# Engineering a nanobody against a Corynebacterium DUF1877 family protein

The target was a DUF1877 family protein from Corynebacterium.

Target sequence: MGIRYYAYPLHPDHYEAAAKDPRPFLSDDPLGDAWGLVPNGDGTSTMGGKAVPPMLYLDKCWPHLQRLTTTPLGGHSPAHALFAGEPTMLDGGVGWEGFSKALSPAEMKVIAEDLKDATLFDDRDAFEPTVIEDMPSELHYAQHYLEKAKDFAQEMSDKGLGAVYLIA

Starting nanobody, numbered sequentially along the chain: EVQLVESGGGLVQAGGSLRLSCAASGSISEIYESRWYRQAPGKQRELVASIRKKTIIDYVDSVKGRFTISRDNAENTLYLQMNSLKPEDTAVYYCWDRLLTPSGEIYWGQGTQVTVSS

Predicted structure:
Amino acid sequence: MGIRYYAYPLHPDHYEAAAKDPRPFLSDDPLGDAWGLVPNGDGTSTMGGKAVPPMLYLDKCWPHLQRLTTTPLGGHSPAHALFAGEPTMLDGGVGWEGFSKALSPAEMKVIAEDLKDATLFDDRDAFEPTVIEDMPSELHYAQHYLEKAKDFAQEMSDKGLGAVYLIA
Amino acid sequence: EVQLVESGGGLVQAGGSLRLSCAASGSISEIYESRWYRQAPGKQRELVASIRKKTIIDYVDSVKGRFTISRDNAENTLYLQMNSLKPEDTAVYYCWDRLLTPSGEIYWGQGTQVTVSS
Repeated sequence: MGIRYYAYPLHPDHYEAAAKDPRPFLSDDPLGDAWGLVPNGDGTSTMGGKAVPPMLYLDKCWPHLQRLTTTPLGGHSPAHALFAGEPTMLDGGVGWEGFSKALSPAEMKVIAEDLKDATLFDDRDAFEPTVIEDMPSELHYAQHYLEKAKDFAQEMSDKGLGAVYLIA
Repeated sequence: EVQLVESGGGLVQAGGSLRLSCAASGSISEIYESRWYRQAPGKQRELVASIRKKTIIDYVDSVKGRFTISRDNAENTLYLQMNSLKPEDTAVYYCWDRLLTPSGEIYWGQGTQVTVSS
């Protein structure tokens, strides 16, 4: 249905390995983490049945944050590094390969500082229309996740941690 | 109400320099982003340079290395230092500010003429 964004704290000792291949440092079930899913044993799951681990979940909002961190001439603000990338469609058009990347503690510090002043405006032409519309509800959706991204980046910066993220 | 007033335009020989200024009048909120646009006769208005939070700066390719955008937030004044000017830089130059408010109000200046002769 939709491509979602998940990020996790990364201990600095793991950065070199994660930079080569971030996949082992990602959760086996990022959606289950974000929604607190607990299997019931009958093929169903209970939402909110467990605590959400330390993570950043942006749902499908990540393209809005990519646009926010792109300048009008196509350059990127430092915070763009937290949202960069997109999945690759697989051959035959069935599914996609997720995009993943590791960020160093130094990168997270720069990202956190840049995000402090990142601002979404009520600019009706700034958001793509959705089934819901391009009105305040879409702005509130984007603002909600922007605040989550700010909080996560600040926490990683405060703790001297990097991050690993997945768009899938 | 905010008014933006450009100054520093004029006639200059190719290879010369000009410094454009854009002063905001009135009491205003903090500025989120500023831009310079230009419009040559018979052409569409084009974005030349942008600056966000003093440090996030971008330029159109044709002016990279020659133009420098900057802002003095204490004086609410936007600058465009234009070096190595070419006749194709001839245009009316406009400043553009977006306020750091929930609605992000946008203001335009009235424009200042830059003419670069051969």

All structures were computed, and each verdict on binding is a prediction from the modelled interface, not a measurement.

## CDR3 beside target Thr119 and Phe121

Phenylalanine in place of Thr101 in the binder was expected to lower affinity for the target. This CDR3 threonine had grazed target Phe121, whereas the new ring found no lasting partner, and binder Ile56 lost its packing against target Pro78. The starting design remained the running best.

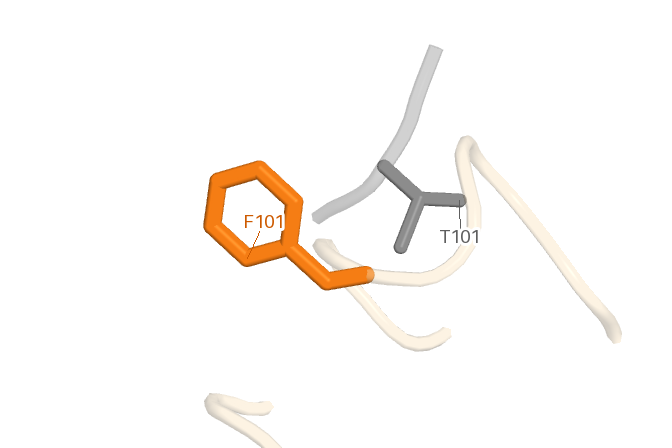
Phenylalanine in place of Thr101, with the old side chain gray and the new one orange; target residues, blue in other close-ups, are too distant to be drawn. These views use one predicted model apiece and draw its polar contacts as dashes; the text goes by what most predictions agree on, which may be fewer bonds.

Predicted binding with arginine in place of Leu100 was about on par with that of the running best. Leucine had rested against target Thr119, while arginine hydrogen-bonded to that residue and to the backbone of target Asp117. The new bonds may only have compensated for the lost packing, and the change was not kept.

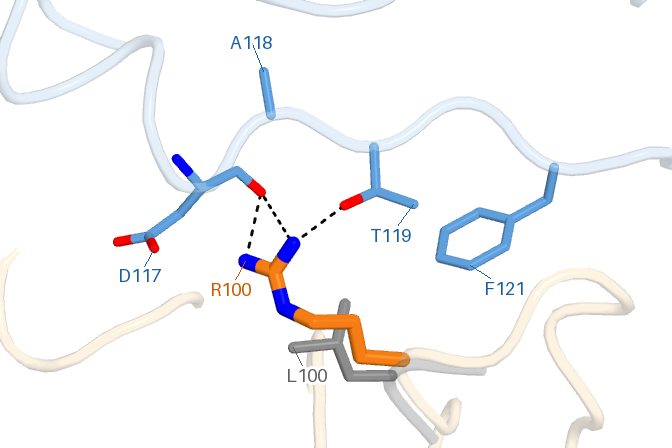
Arginine in place of Leu100, with target Asp117, Thr119 and Phe121.

## CDR1 and its neighbouring loops

When it came to isoleucine in place of Tyr32, tryptophan in place of Ile56 and aspartate in place of Ser103, predicted binding got far worse. In CDR1, Tyr32 had lain against target Thr119 and Phe121, and in CDR2, Ile56 had met target Ser77 and Pro78. The mutant could not be placed reliably on the target, so its contacts were unknown, and it was dropped.

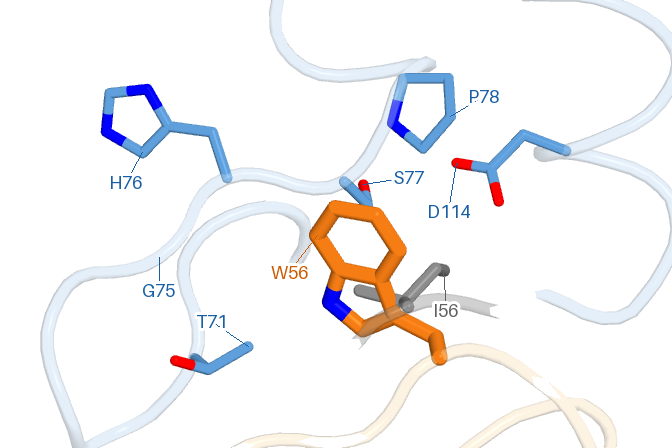
Tryptophan in place of Ile56, with target Ser77, Pro78 and Asp114.

Carrying methionine in place of Tyr32, tyrosine in place of Arg52 and threonine in place of Ile56, the binder was severely impaired in predicted binding relative to the running best. The changes removed two packing side chains and the arginine that hydrogen-bonded to the backbone of target Leu68. No dependable complex emerged, and the loss could not be assigned to one change.

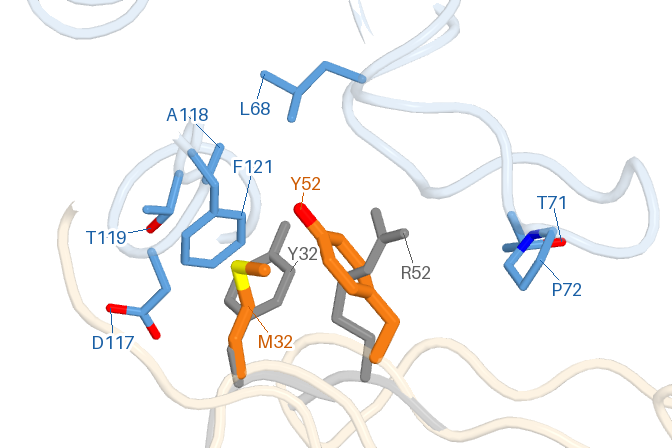
Tyrosine in place of Arg52 and methionine in place of Tyr32, overlaid on the earlier complex near target Leu68, Thr119 and Phe121.

Glutamate in place of Tyr32, asparagine in place of both Asp58 and Ser103, and tyrosine in place of Leu99 were expected to lower affinity sharply. Asp58 in CDR2 had hydrogen-bonded to the target's Thr71 and Gly75 backbone while leaning on its Leu73. A neutral amide might hold that loop less well, but the mutant's position was too uncertain to tell.

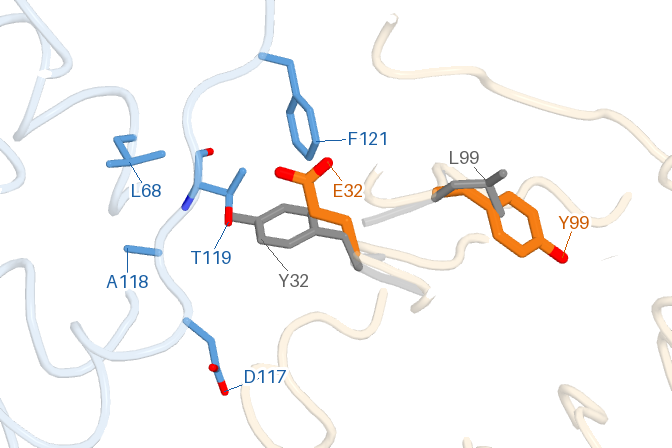
Glutamate in place of Tyr32 and tyrosine in place of Leu99, overlaid on the earlier complex near target Thr119 and Phe121.

Modelled binding with tryptophan in place of both Arg35 and Ser103, threonine in place of Ser50 and methionine in place of Arg98 was far worse than that of the running best. Binder Arg35 and Ser50 had cradled target Pro72, and Arg98 had packed against target Phe121 and formed a salt bridge with target Asp123. Crowding and the lost charge pair were plausible causes, though no credible complex confirmed them.

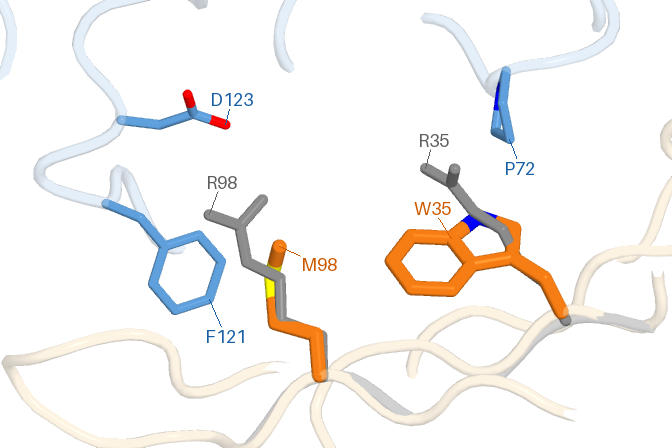
Methionine in place of Arg98 and tryptophan in place of Arg35, overlaid on the earlier complex near target Pro72, Phe121 and Asp123.

As for histidine in place of Tyr32, valine in place of Thr101 and asparagine in place of Ser103, predicted binding got much worse. No reliable binding arrangement was found. The two CDR3 residues had only skimmed the target, which cast suspicion on the loss of tyrosine's broad ring without isolating it.

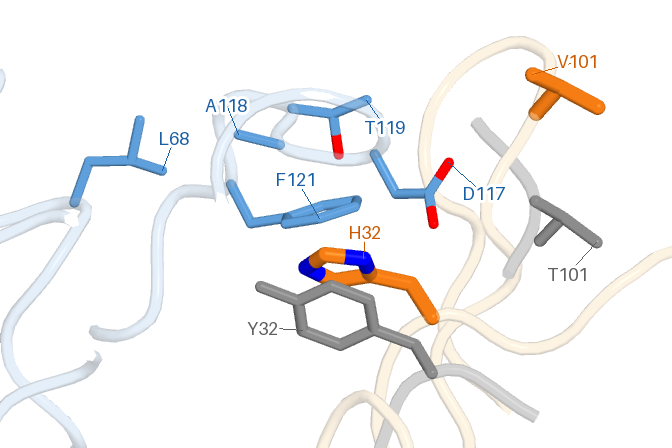
Histidine in place of Tyr32 and valine in place of Thr101, with target Thr119 and Phe121.

## CDR2 and the target stretch from Thr71 to Pro78

Carrying alanine in place of Tyr59, the binder was impaired in predicted binding relative to the running best, still the starting design. Either residue only brushed target Leu73. Binder Asp58 gained packing against target Thr71 and binder Ile56 lost it against target Pro78, shifts that did not clearly explain the result.

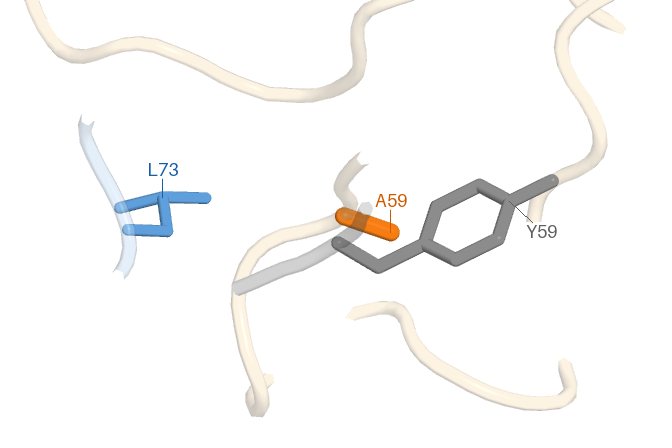
Alanine in place of Tyr59, with target Leu73.

Arginine in place of Ile56, methionine in place of Leu99, aspartate in place of Leu100 and leucine in place of Thr101 were expected to lower affinity. Arg56 traded contact with target Pro78 for a salt bridge to target Asp114, and Leu101 settled against target Thr119 and Phe121. However, Asp100 kept little contact with target Thr119, and its negative charge near target Asp117 may have outweighed those gains.

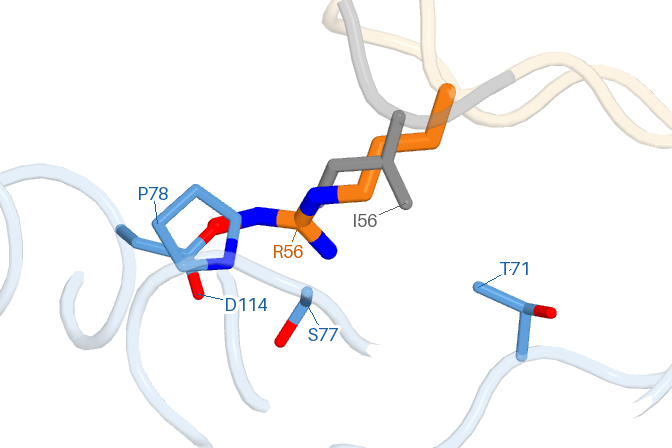
Arginine in place of Ile56, with target Ser77, Pro78 and Asp114.

Computed binding with arginine in place of Tyr32, glutamine in place of Asp58, phenylalanine in place of Leu100 and aspartate in place of Ser103 was far worse than that of the running best. The mutant had no convincing placement, perhaps because the residues holding the target's Thr71 and Thr119 loops were altered together.

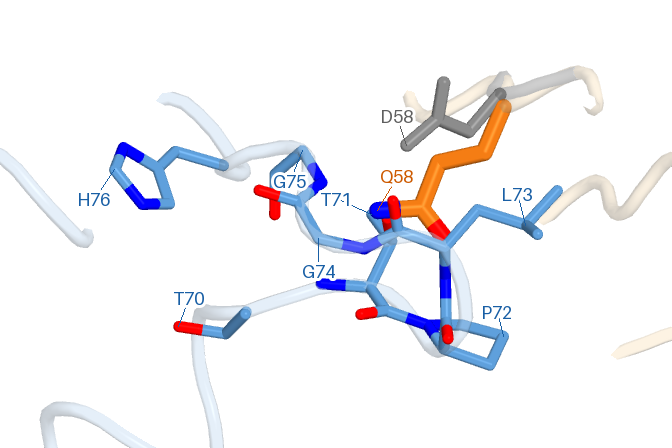
Glutamine in place of Asp58, overlaid on the earlier complex near target Thr71, Leu73 and Gly75.

When it came to valine in place of Ile56, predicted binding got better. Valine, one carbon smaller, still met target Ser77 but no longer reached target Pro78, so that contact was evidently dispensable. Binder Asp58 gained packing against target Thr71, suggesting a closer seating of CDR2, although similar shifts had not helped the Ala59 mutant. The Val56 mutant became the running best.

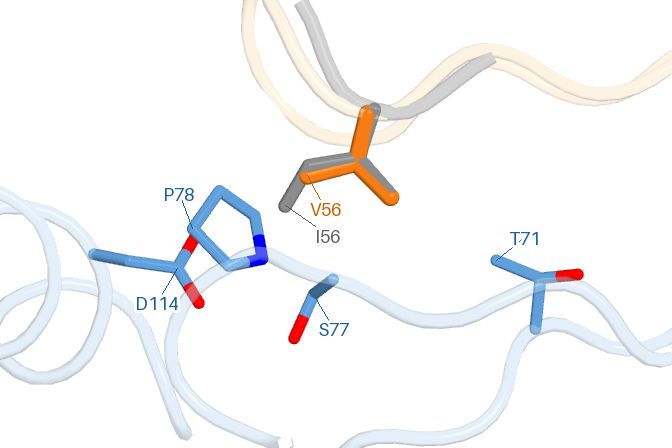
Valine in place of Ile56, with target Thr71, Ser77 and Pro78.

## The rim around target Asp117

Carrying serine in place of Thr55, phenylalanine in place of Tyr59, arginine in place of Leu100 and asparagine in place of Thr101, the binder was improved in predicted binding over the running best. Arg100 again hydrogen-bonded to the target's Thr119 and Asp117 backbone, but now also packed against that aspartate and formed a salt bridge with it. The other three positions touched the target faintly or not at all, and binder Arg52 lost its bond to target Leu68. The salt bridge may have helped, but Arg100 alone had earlier made little difference, so the credit belonged to the combination. All four changes were carried forward.

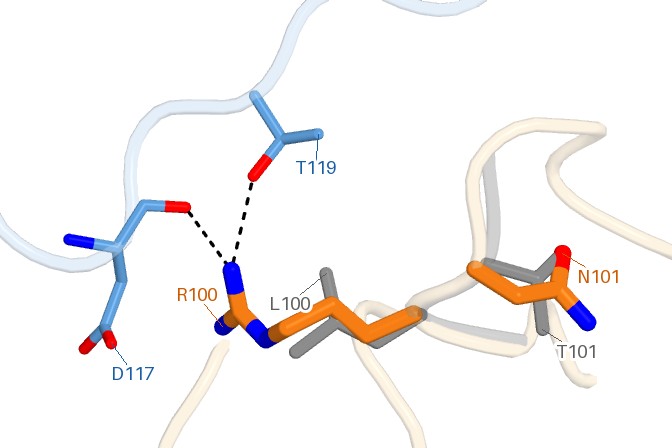
Arginine in place of Leu100 and asparagine in place of Thr101, with target Asp117 and Thr119.

Aspartate in place of both Glu30 and Ser103, with proline in place of Lys54, was expected to raise affinity. None of the new residues made a persistent target contact. Glu30 in CDR1 had held its negative charge close to target Asp117, so shortening it may have eased repulsion, while proline may have stiffened CDR2. Elsewhere in the binder, Glu33 came to rest on target Pro72, Arg52 hydrogen-bonded to the backbones of target Leu68 and Thr70, and Lys53 lost its packing against target Asp117. This mutant became the running best.

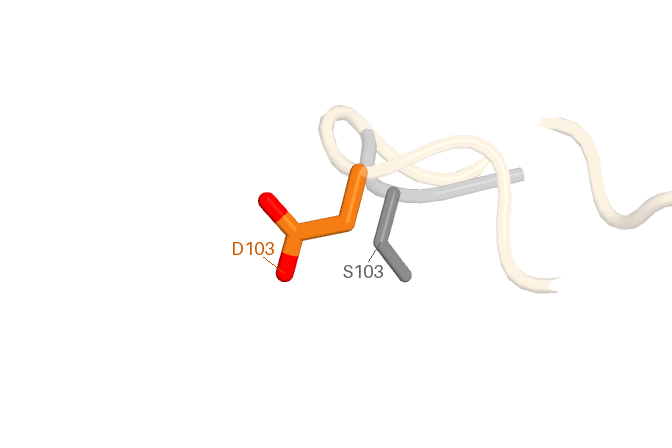
Aspartate in place of Ser103, with no target residue near enough to be drawn.

## The contacts around target Pro72 and Phe121

Predicted binding with leucine in place of Tyr32, glutamate in place of Arg35 and tyrosine in place of Asp103 was far worse than that of the running best. The CDR1 changes removed partners of both target Phe121 and target Pro72, possibly loosening two patches at once. The modelled complex was too uncertain to reveal new contacts.

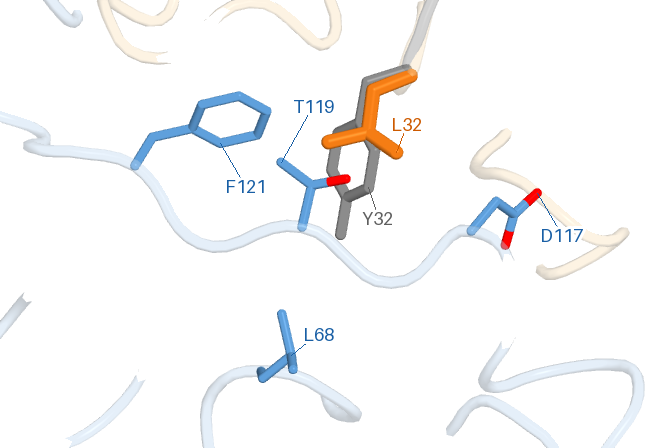
Leucine in place of Tyr32, overlaid on the earlier complex near target Thr119 and Phe121.

As for glycine in place of Ser50, glutamate in place of Asp58, serine in place of Arg98 and arginine in place of Gly104, predicted binding got much worse. Glycine had no side chain to offer target Pro72, and serine lacked the length and charge to engage target Phe121 and Asp123. Either loss could have mattered, but no trustworthy structure was obtained.

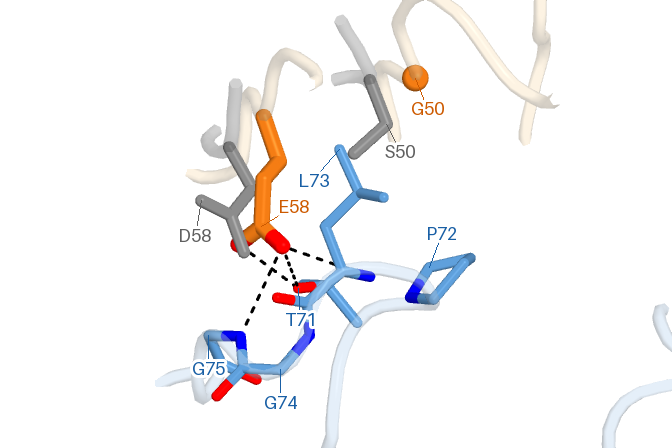
Glutamate in place of Asp58 and glycine in place of Ser50, with target Thr71 through Gly75.

Carrying glutamate in place of Asp58, serine in place of both Pro102 and Asp103, and threonine in place of Ile106, the binder was impaired in predicted binding relative to the running best. Glu58 kept the aspartate's contacts and added hydrogen bonds to the backbones of target Leu73 and Gly74. However, Thr106 in CDR3 gave up isoleucine's contact with target Ala126, and binder Glu33 left target Pro72. The lost packing may have cost more than the bonds supplied, and the mutant was dropped.

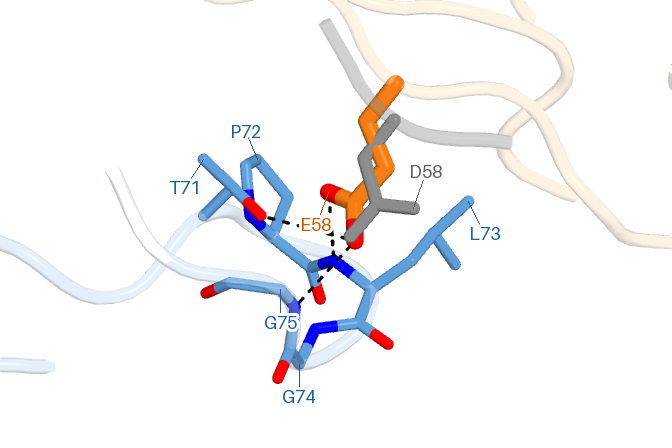
Glutamate in place of Asp58, with target Thr71 through Gly75.

## The whole interface

The best design carried Asp30, Pro54, Ser55, Val56, Phe59, Arg100, Asn101 and Asp103. Its interface was modelled with confidence, and it was predicted to bind far better than the starting nanobody.

Final sequence: EVQLVESGGGLVQAGGSLRLSCAASGSISDIYESRWYRQAPGKQRELVASIRKPSVIDFVDSVKGRFTISRDNAENTLYLQMNSLKPEDTAVYYCWDRLRNPDGEIYWGQGTQVTVSS

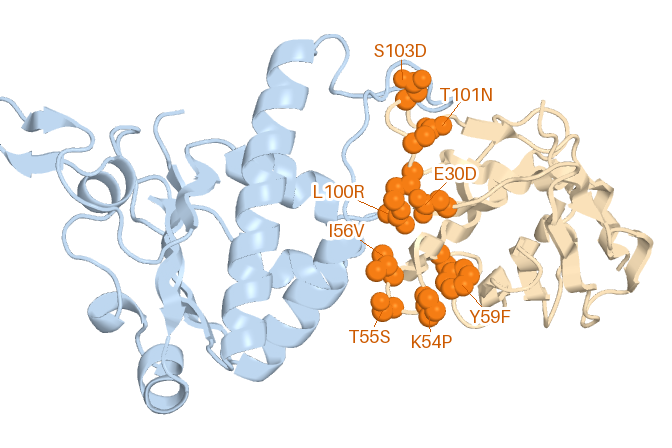
The final complex, with the target pale blue, the binder pale orange and the changed side chains as orange spheres.

Along the target stretch from Leu68 to Ser77, the predictions favored close packing and hydrogen bonds to the backbone. Binder Glu33, Arg35, Leu47 and Ser50 surrounded target Pro72, arginine at 52 and aspartate at 58 supplied the bonds, and compact valine suited position 56.

Along the acidic target stretch from Asp114 to Phe127, they favored positive side chains at binder positions 53, 98 and 100, which together paired with target Asp114, Asp117 and Asp123. Aromatic or hydrophobic residues completed this patch: binder Tyr32 on target Thr119 and Phe121, binder Ile106 on target Ala126, and framework Trp108 on target Phe127.

The predictions argued against alanine at binder position 59, phenylalanine at 101 and, more tentatively, negative charge close to target Asp117. Above all, they favored keeping binder Tyr32 and Arg98: every mutant that replaced either was predicted to bind far worse, although neither was ever changed alone.